# Designing a minibinder against an HTH marR-type domain-containing protein

A loop aspartate is the lone acidic residue at this site on the target, an HTH marR-type domain-containing protein. Beside it begins a helix rich in prolines and small residues, with lysines and arginines beyond.

Target sequence: MLFRDATMSKNPDPCESLLLDNQLCFALHSTSLLMTKVYKPLLQAIGLTYPQYLAMMVLWEEDELTVSEISSRLLTDPGSMTPLLKRLEAEGLLSRTRSREDERVVVVKLTDAGRALQEKAKDVPQCILGASGMALEQLRKLQGDLIALRANLQTSI

Starting 84-residue minibinder: MSEERRERREKFFEAIRELFAEALREGMDDDEVYDELEELGKKYLEADPEEREEFDEIAMLFMGAVYRKDEDRLEDLIDYFRSQ

A model of the two together, with the target as the first chain:
Amino acid sequence: MLFRDATMSKNPDPCESLLLDNQLCFALHSTSLLMTKVYKPLLQAIGLTYPQYLAMMVLWEEDELTVSEISSRLLTDPGSMTPLLKRLEAEGLLSRTRSREDERVVVVKLTDAGRALQEKAKDVPQCILGASGMALEQLRKLQGDLIALRANLQTSI
Amino acid sequence: MSEERRERREKFFEAIRELFAEALREGMDDDEVYDELEELGKKYLEADPEEREEFDEIAMLFMGAVYRKDEDRLEDLIDYFRSQ
Repeated sequence: MLFRDATMSKNPDPCESLLLDNQLCFALHSTSLLMTKVYKPLLQAIGLTYPQYLAMMVLWEEDELTVSEISSRLLTDPGSMTPLLKRLEAEGLLSRTRSREDERVVVVKLTDAGRALQEKAKDVPQCILGASGMALEQLRKLQGDLIALRANLQTSI
Repeated sequence: MSEERRERREKFFEAIRELFAEALREGMDDDEVYDELEELGKKYLEADPEEREEFDEIAMLFMGAVYRKDEDRLEDLIDYFRSQ
């Protein structure tokens, strides 16, 4: 480039600010859709949907959580979690028990089968890493940036 | 989609509107609401894999609408799945 200084691009055309390739929101949206597609066959092989996998990961980190605590960690509401957890209970991976102190509180505990499933899930993160085509350091930086963005967006709503 | 299947799906959507109103009026807990919703799915929807997967998605959205007491969310999910 050029006998024109690259600084000519400092003030993009207003129409340029609306180009799809310049939109972070679309990059996030389209990446999320593709991640779901990459996860699906891996999770089907171990009998889980993606939302079920997220719930199981929460419980593998810390068992005996309430439905509200699980939903909070997954940034969703307890109502939406109920069908998913009841399905997992029907499959024998966890139990749901009402608290004796407050019957509105439901405590979720892994069964032996639910704990054992973690071993089958161990390969999922490695396969995702491979599919990404990125070094682990790059992915960790990207993750950190996304977590920071999410926190800022939460304060703006 | 056959005309009969379309008619059963419309009956399902009307039934979950009634369940939504009942859940709010009676103060039903999540387990009671979901159990009723599951029975409605069995009554009106097909048992094939596509409709079971669709039901699971509807159920999560429906239960979220009940939790939030948000009738607009209920109507949005109905409009979306009716167009599918």

Binder helices 2 and 3 cover the target from D77 to R87, and acidic side chains reach target K40, K86, R87, R96 and R98. All structures and binding effects here are computed rather than measured, and may be mistaken. Each design modifies the best so far, called the parent. Residues belong to the binder unless assigned to the target.

## 1. E14D

E14D leaves predicted affinity about the same. Neither acid makes steady contact with the target from helix 1, so the shortening probably goes unfelt. The starting design remains the parent.

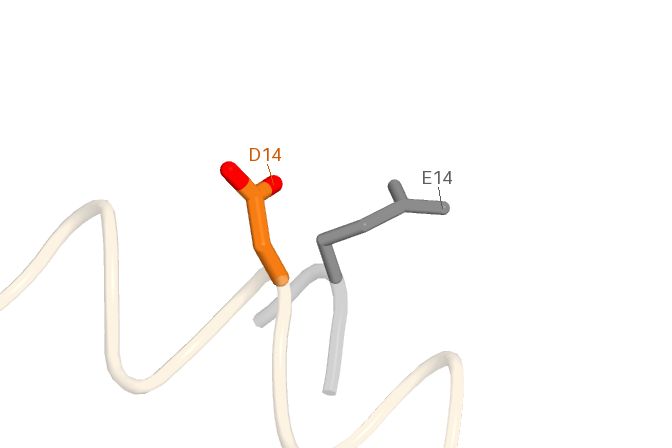
E14D, with no target residue near enough to draw; close-ups show old side chains gray, new ones orange and target residues blue. Dashes in these pictures mark polar contacts in a single prediction; some don't hold up in repeat predictions, and the text doesn't count them.

## 2. G64S and R68H

Together, G64S and R68H are predicted to boost binding. On helix 3, G64 only grazes the target, whereas serine hydrogen-bonds to target D77. H68 rests against that aspartate in place of the arginine's salt bridge. The new hydrogen bond plausibly helps, though neither substitution is isolated. Both carry forward.

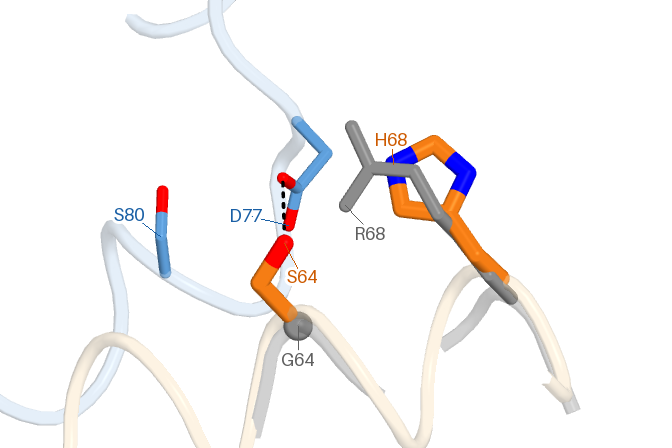
G64S and R68H beside target D77 and S80.

## 3. D30L and H68N

The pair D30L and H68N is predicted to be tolerated, without gain. On helix 2, leucine trades the aspartate's contact with target T82 for target P78 and G79. N68 hydrogen-bonds to target D77, while D31 loses a salt bridge to target K86. These changes may offset one another, and the parent stays.

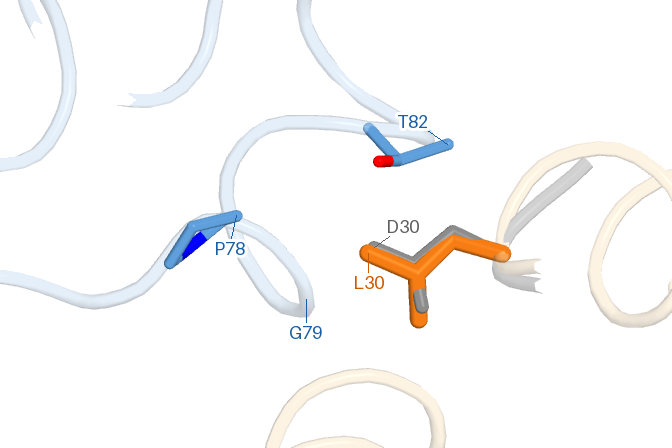
D30L with target P78, G79 and T82.

## 4. D30A, P49A and M60I

With D30A, P49A and M60I, predicted affinity hardly moves. A30 still touches target T82, suggesting that this contact needs no carboxylate, and position 49 stays off the interface. Isoleucine lies against target S80 and L84, whereas methionine meets target P51 and P83. None is retained.

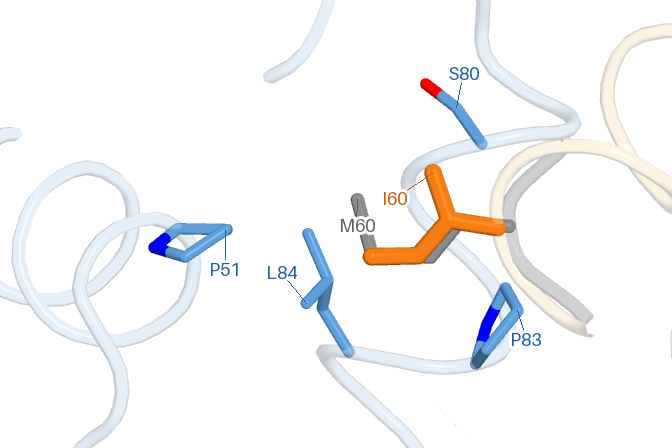
M60I among target P51, S80, P83 and L84.

## 5. D29N, D31E and E53K

Combining D29N, D31E and E53K makes predicted affinity fall sharply. Positions 29 and 31 both lose their salt bridges to target R98, and K53 puts a positive charge near target K40, formerly its salt-bridge partner. Poorer charge complementarity is the likely cause, but the blame cannot be apportioned.

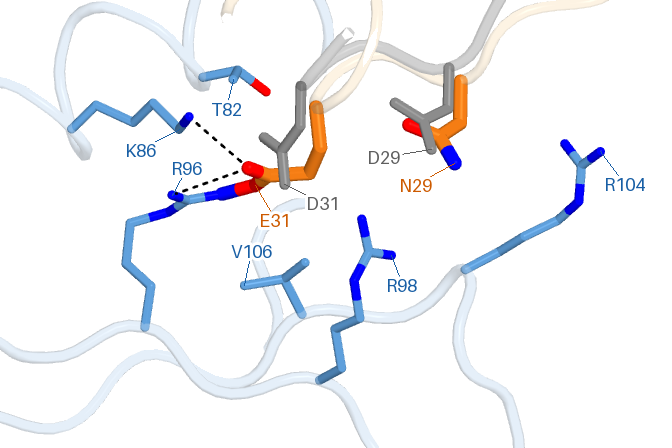
D31E and D29N near target K86, R96, R98, R104 and V106.

## 6. K43R

K43R performs much like the parent in silico and is not kept. This helix 2 position retains its charge, and neither side chain steadily engages the target.

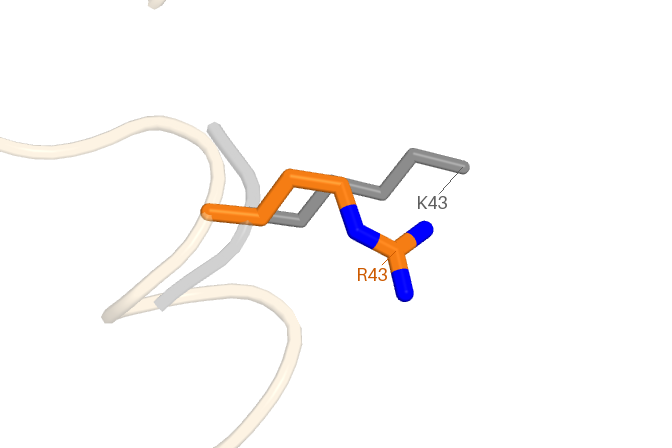
K43R, with no target residue close enough to show.

## 7. R52Q, M63L and Y67R

The set R52Q, M63L and Y67R is predicted to be severely damaging. Q52 settles against target R87 and L63 adds target T82, but R67 keeps only target P78, giving up the tyrosine's contact with target D77. Losing the aromatic side chain may be costly, although D31 also parts from target K86.

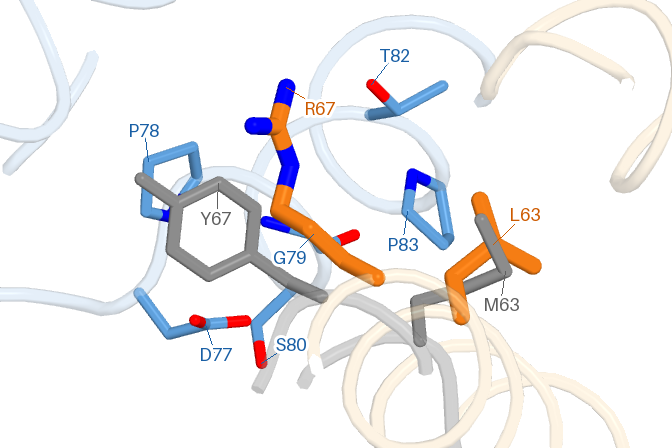
M63L and Y67R along target D77, P78, G79, T82 and P83.

## 8. A59E

A59E is predicted to diminish binding. Glutamate keeps the alanine's contact with target P83 and adds a salt bridge to target R87, while M60 comes away from that proline. Perhaps placing a charge against a nonpolar ring costs more than the ion pair returns.

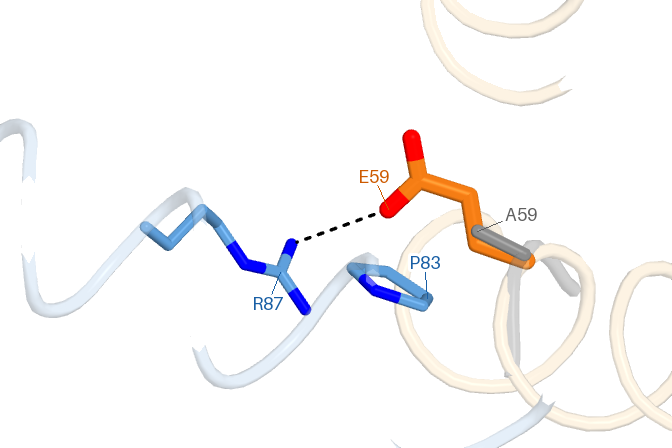
A59E with target P83 and R87.

## 9. D30S, R52W and A59E

A design carrying D30S, R52W and A59E greatly underperforms in silico. In the parent, these positions lie by target T82, R87 and P83, respectively. The new complex cannot be modelled reliably, so contacts offer no explanation for the larger loss than with A59E alone.

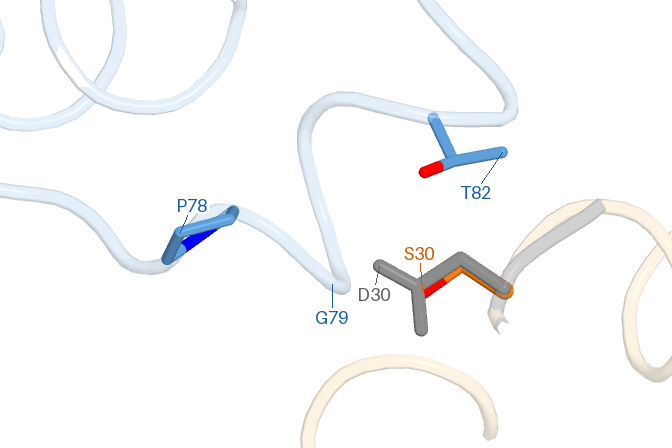
D30S near target P78, G79 and T82.

## 10. D30F, E71R and S83A

After D30F, E71R and S83A, predicted affinity decreases. Phenylalanine touches target T82 as aspartate does, and the helix 4 positions, 71 and 83, make no steady contact before or after. Location makes F30 the likeliest cause, though its contacts do not show why.

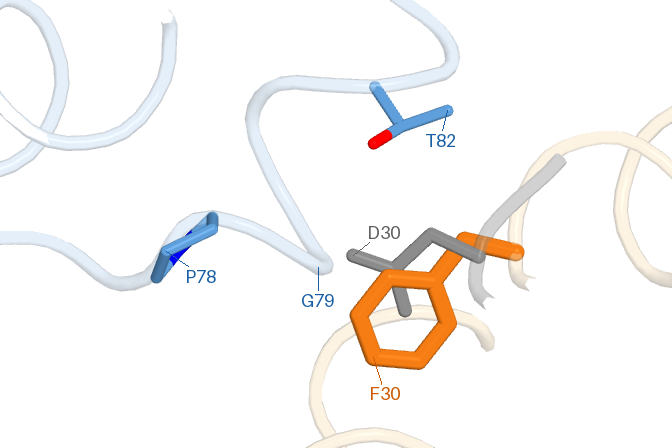
D30F beside target P78, G79 and T82.

## 11. E3P, M63G and H68K

With E3P, M63G and H68K, predicted affinity rises. Position 3 is off the interface, and K68 leans on target D77 as histidine does. Glycine gives up the methionine's packing against target G79 and P83, while M60 and S64 gain target S80 and Y67 gains target G79. Removing bulk may let helix 3 seat more closely, though the credit is unresolved. This becomes the parent.

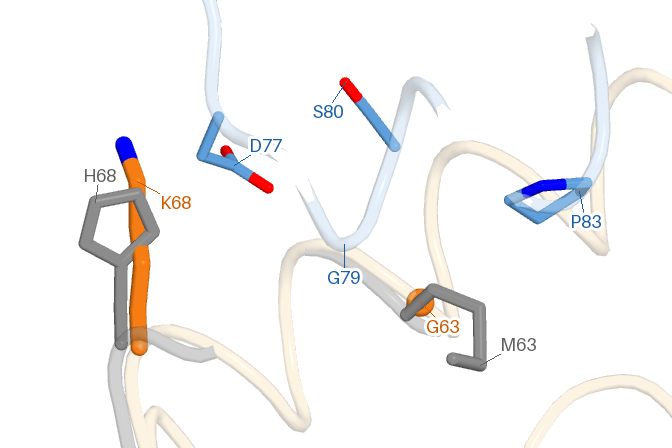
M63G and H68K with target D77, G79, S80 and P83.

## 12. F55Y, M60V and S64G

F55Y, M60V and S64G together are predicted to diminish binding greatly. Y55 newly reaches target R87, but valine loses target P51 and L84, and glycine removes the hydrogen bond to target D77. The binder shifts, breaking the D29 and E53 salt bridges. M60 and S64 may help hold helix 3 in register.

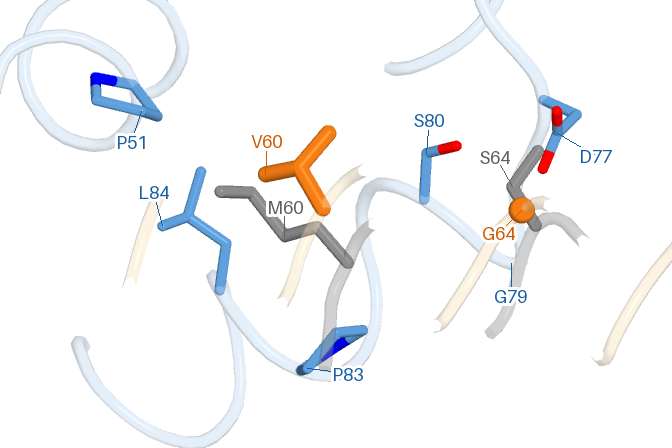
M60V and S64G among target P51, D77, S80 and L84.

## 13. Y67F

Y67F sends predicted affinity steeply down. Both rings lie across target D77, P78 and G79, so packing does not explain the loss. The hydroxyl appears important, perhaps through a polar interaction not evident in the model.

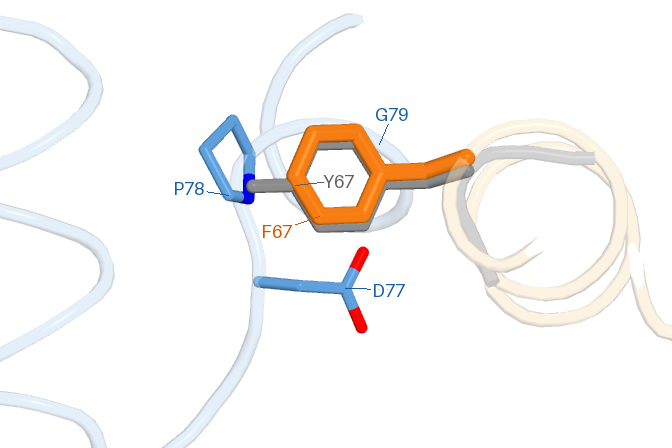
Y67F against target D77, P78 and G79.

## 14. E53K and Y67F

Pairing E53K with Y67F is predicted to be highly damaging. No dependable binding geometry emerges. Lysine could repel target K40, the partner of E53, but Y67F alone already produces a large loss.

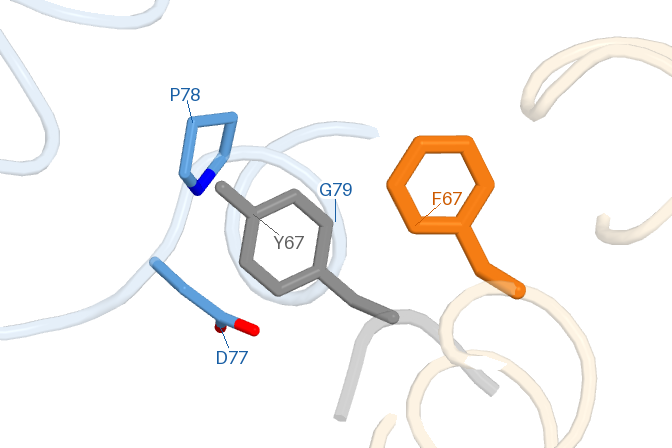
Y67F with target D77, P78 and G79.

## 15. Y34N and Y67L

The design with Y34N and Y67L underperforms badly in silico. In the parent, Y34 covers target P83 and K86, and Y67 covers target D77 through G79. Both rings are now gone, which plausibly removes packing, but the binder's placement is too uncertain to tell.

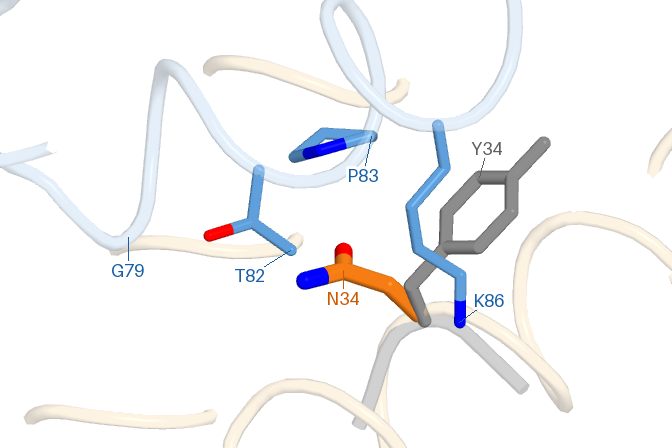
Y34N near target G79, T82, P83 and K86.

## 16. E53P

E53P is predicted to be tolerated, with little net change. The salt bridge to target K40 disappears, while D56 gains packing against target R87. That lost bridge therefore seems dispensable, and proline may be acceptable because it sits early in helix 3. The parent keeps E53.

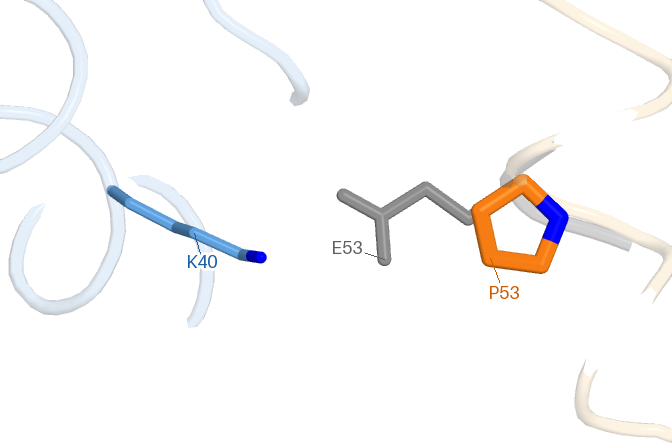
E53P and target K40.

## 17. D30F

On its own, D30F lowers predicted affinity. The ring extends contact from target T82 to target P78 and G79, but S64 loses its packing against target S80. Bulk here may disturb the seating of helix 3, whereas the smaller leucine and alanine appear tolerated in combination.

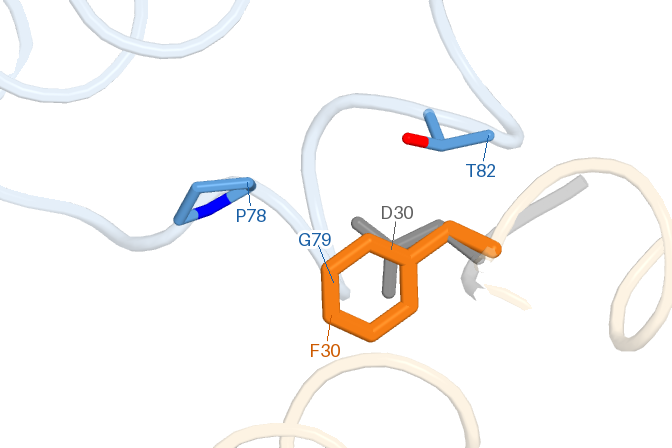
D30F alongside target P78, G79 and T82.

## 18. D56E

D56E is predicted to be advantageous. Glutamate preserves the salt bridge to target R87, hydrogen-bonds to target T49 and Q52, and lies against target L84. The extra methylene seems to supply the necessary reach. Y34 and R52 also engage target R87, although D31 loses its bridge to target K86. The substitution is kept.

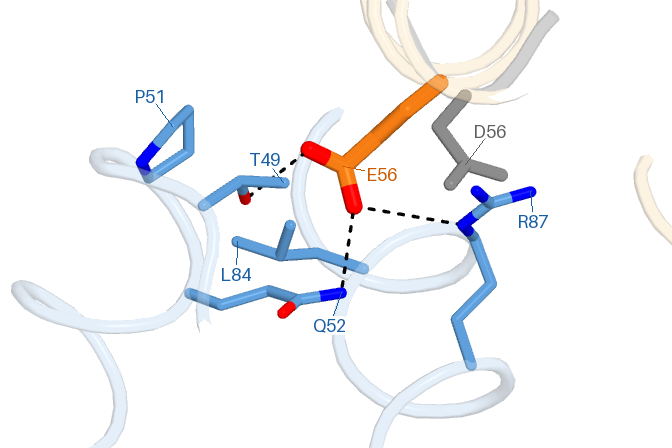
D56E among target T49, P51, Q52, L84 and R87.

## What this target wants from a binder

Design 18 is the best overall and far outperforms the start in silico, with the net substitutions E3P, D56E, M63G, G64S and R68K.

Final sequence: MSPERRERREKFFEAIRELFAEALREGMDDDEVYDELEELGKKYLEADPEEREEFEEIAMLFGSAVYKKDEDRLEDLIDYFRSQ

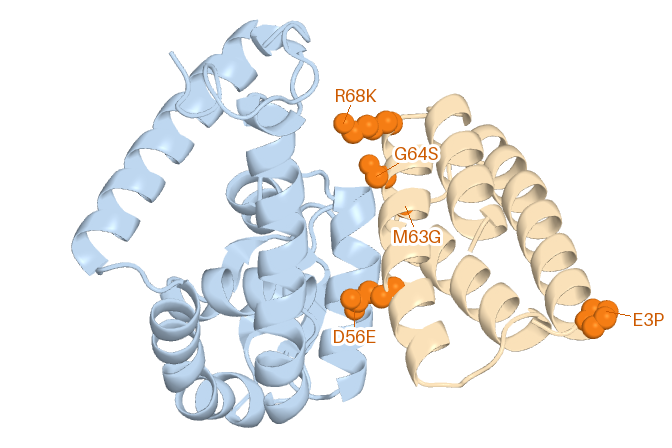
The final complex, with the target pale blue, the binder pale orange and side chains that differ from the start as orange spheres.

The predictions favor a closely seated helix 3, with glutamate at 56 reaching target T49, Q52 and R87, and tyrosine at 67 over target D77 through G79. Single substitutions support both choices. Serine at 64 for target D77, glycine at 63, and methionine at 60 against target P51, S80 and L84 also look favorable, though only from combined changes. In and just before helix 2, the best design retains Y34 over target P83, and acids at 29, 31 and 35 facing target R98, R96 and K86.

The predictions argue against removing the Y67 hydroxyl, or placing phenylalanine at 30 or glutamate at 59. Lysine at 53 is suspect, though never tested alone. Added contact is not reliably a gain here, and seems most useful when it leaves the neighboring packing intact.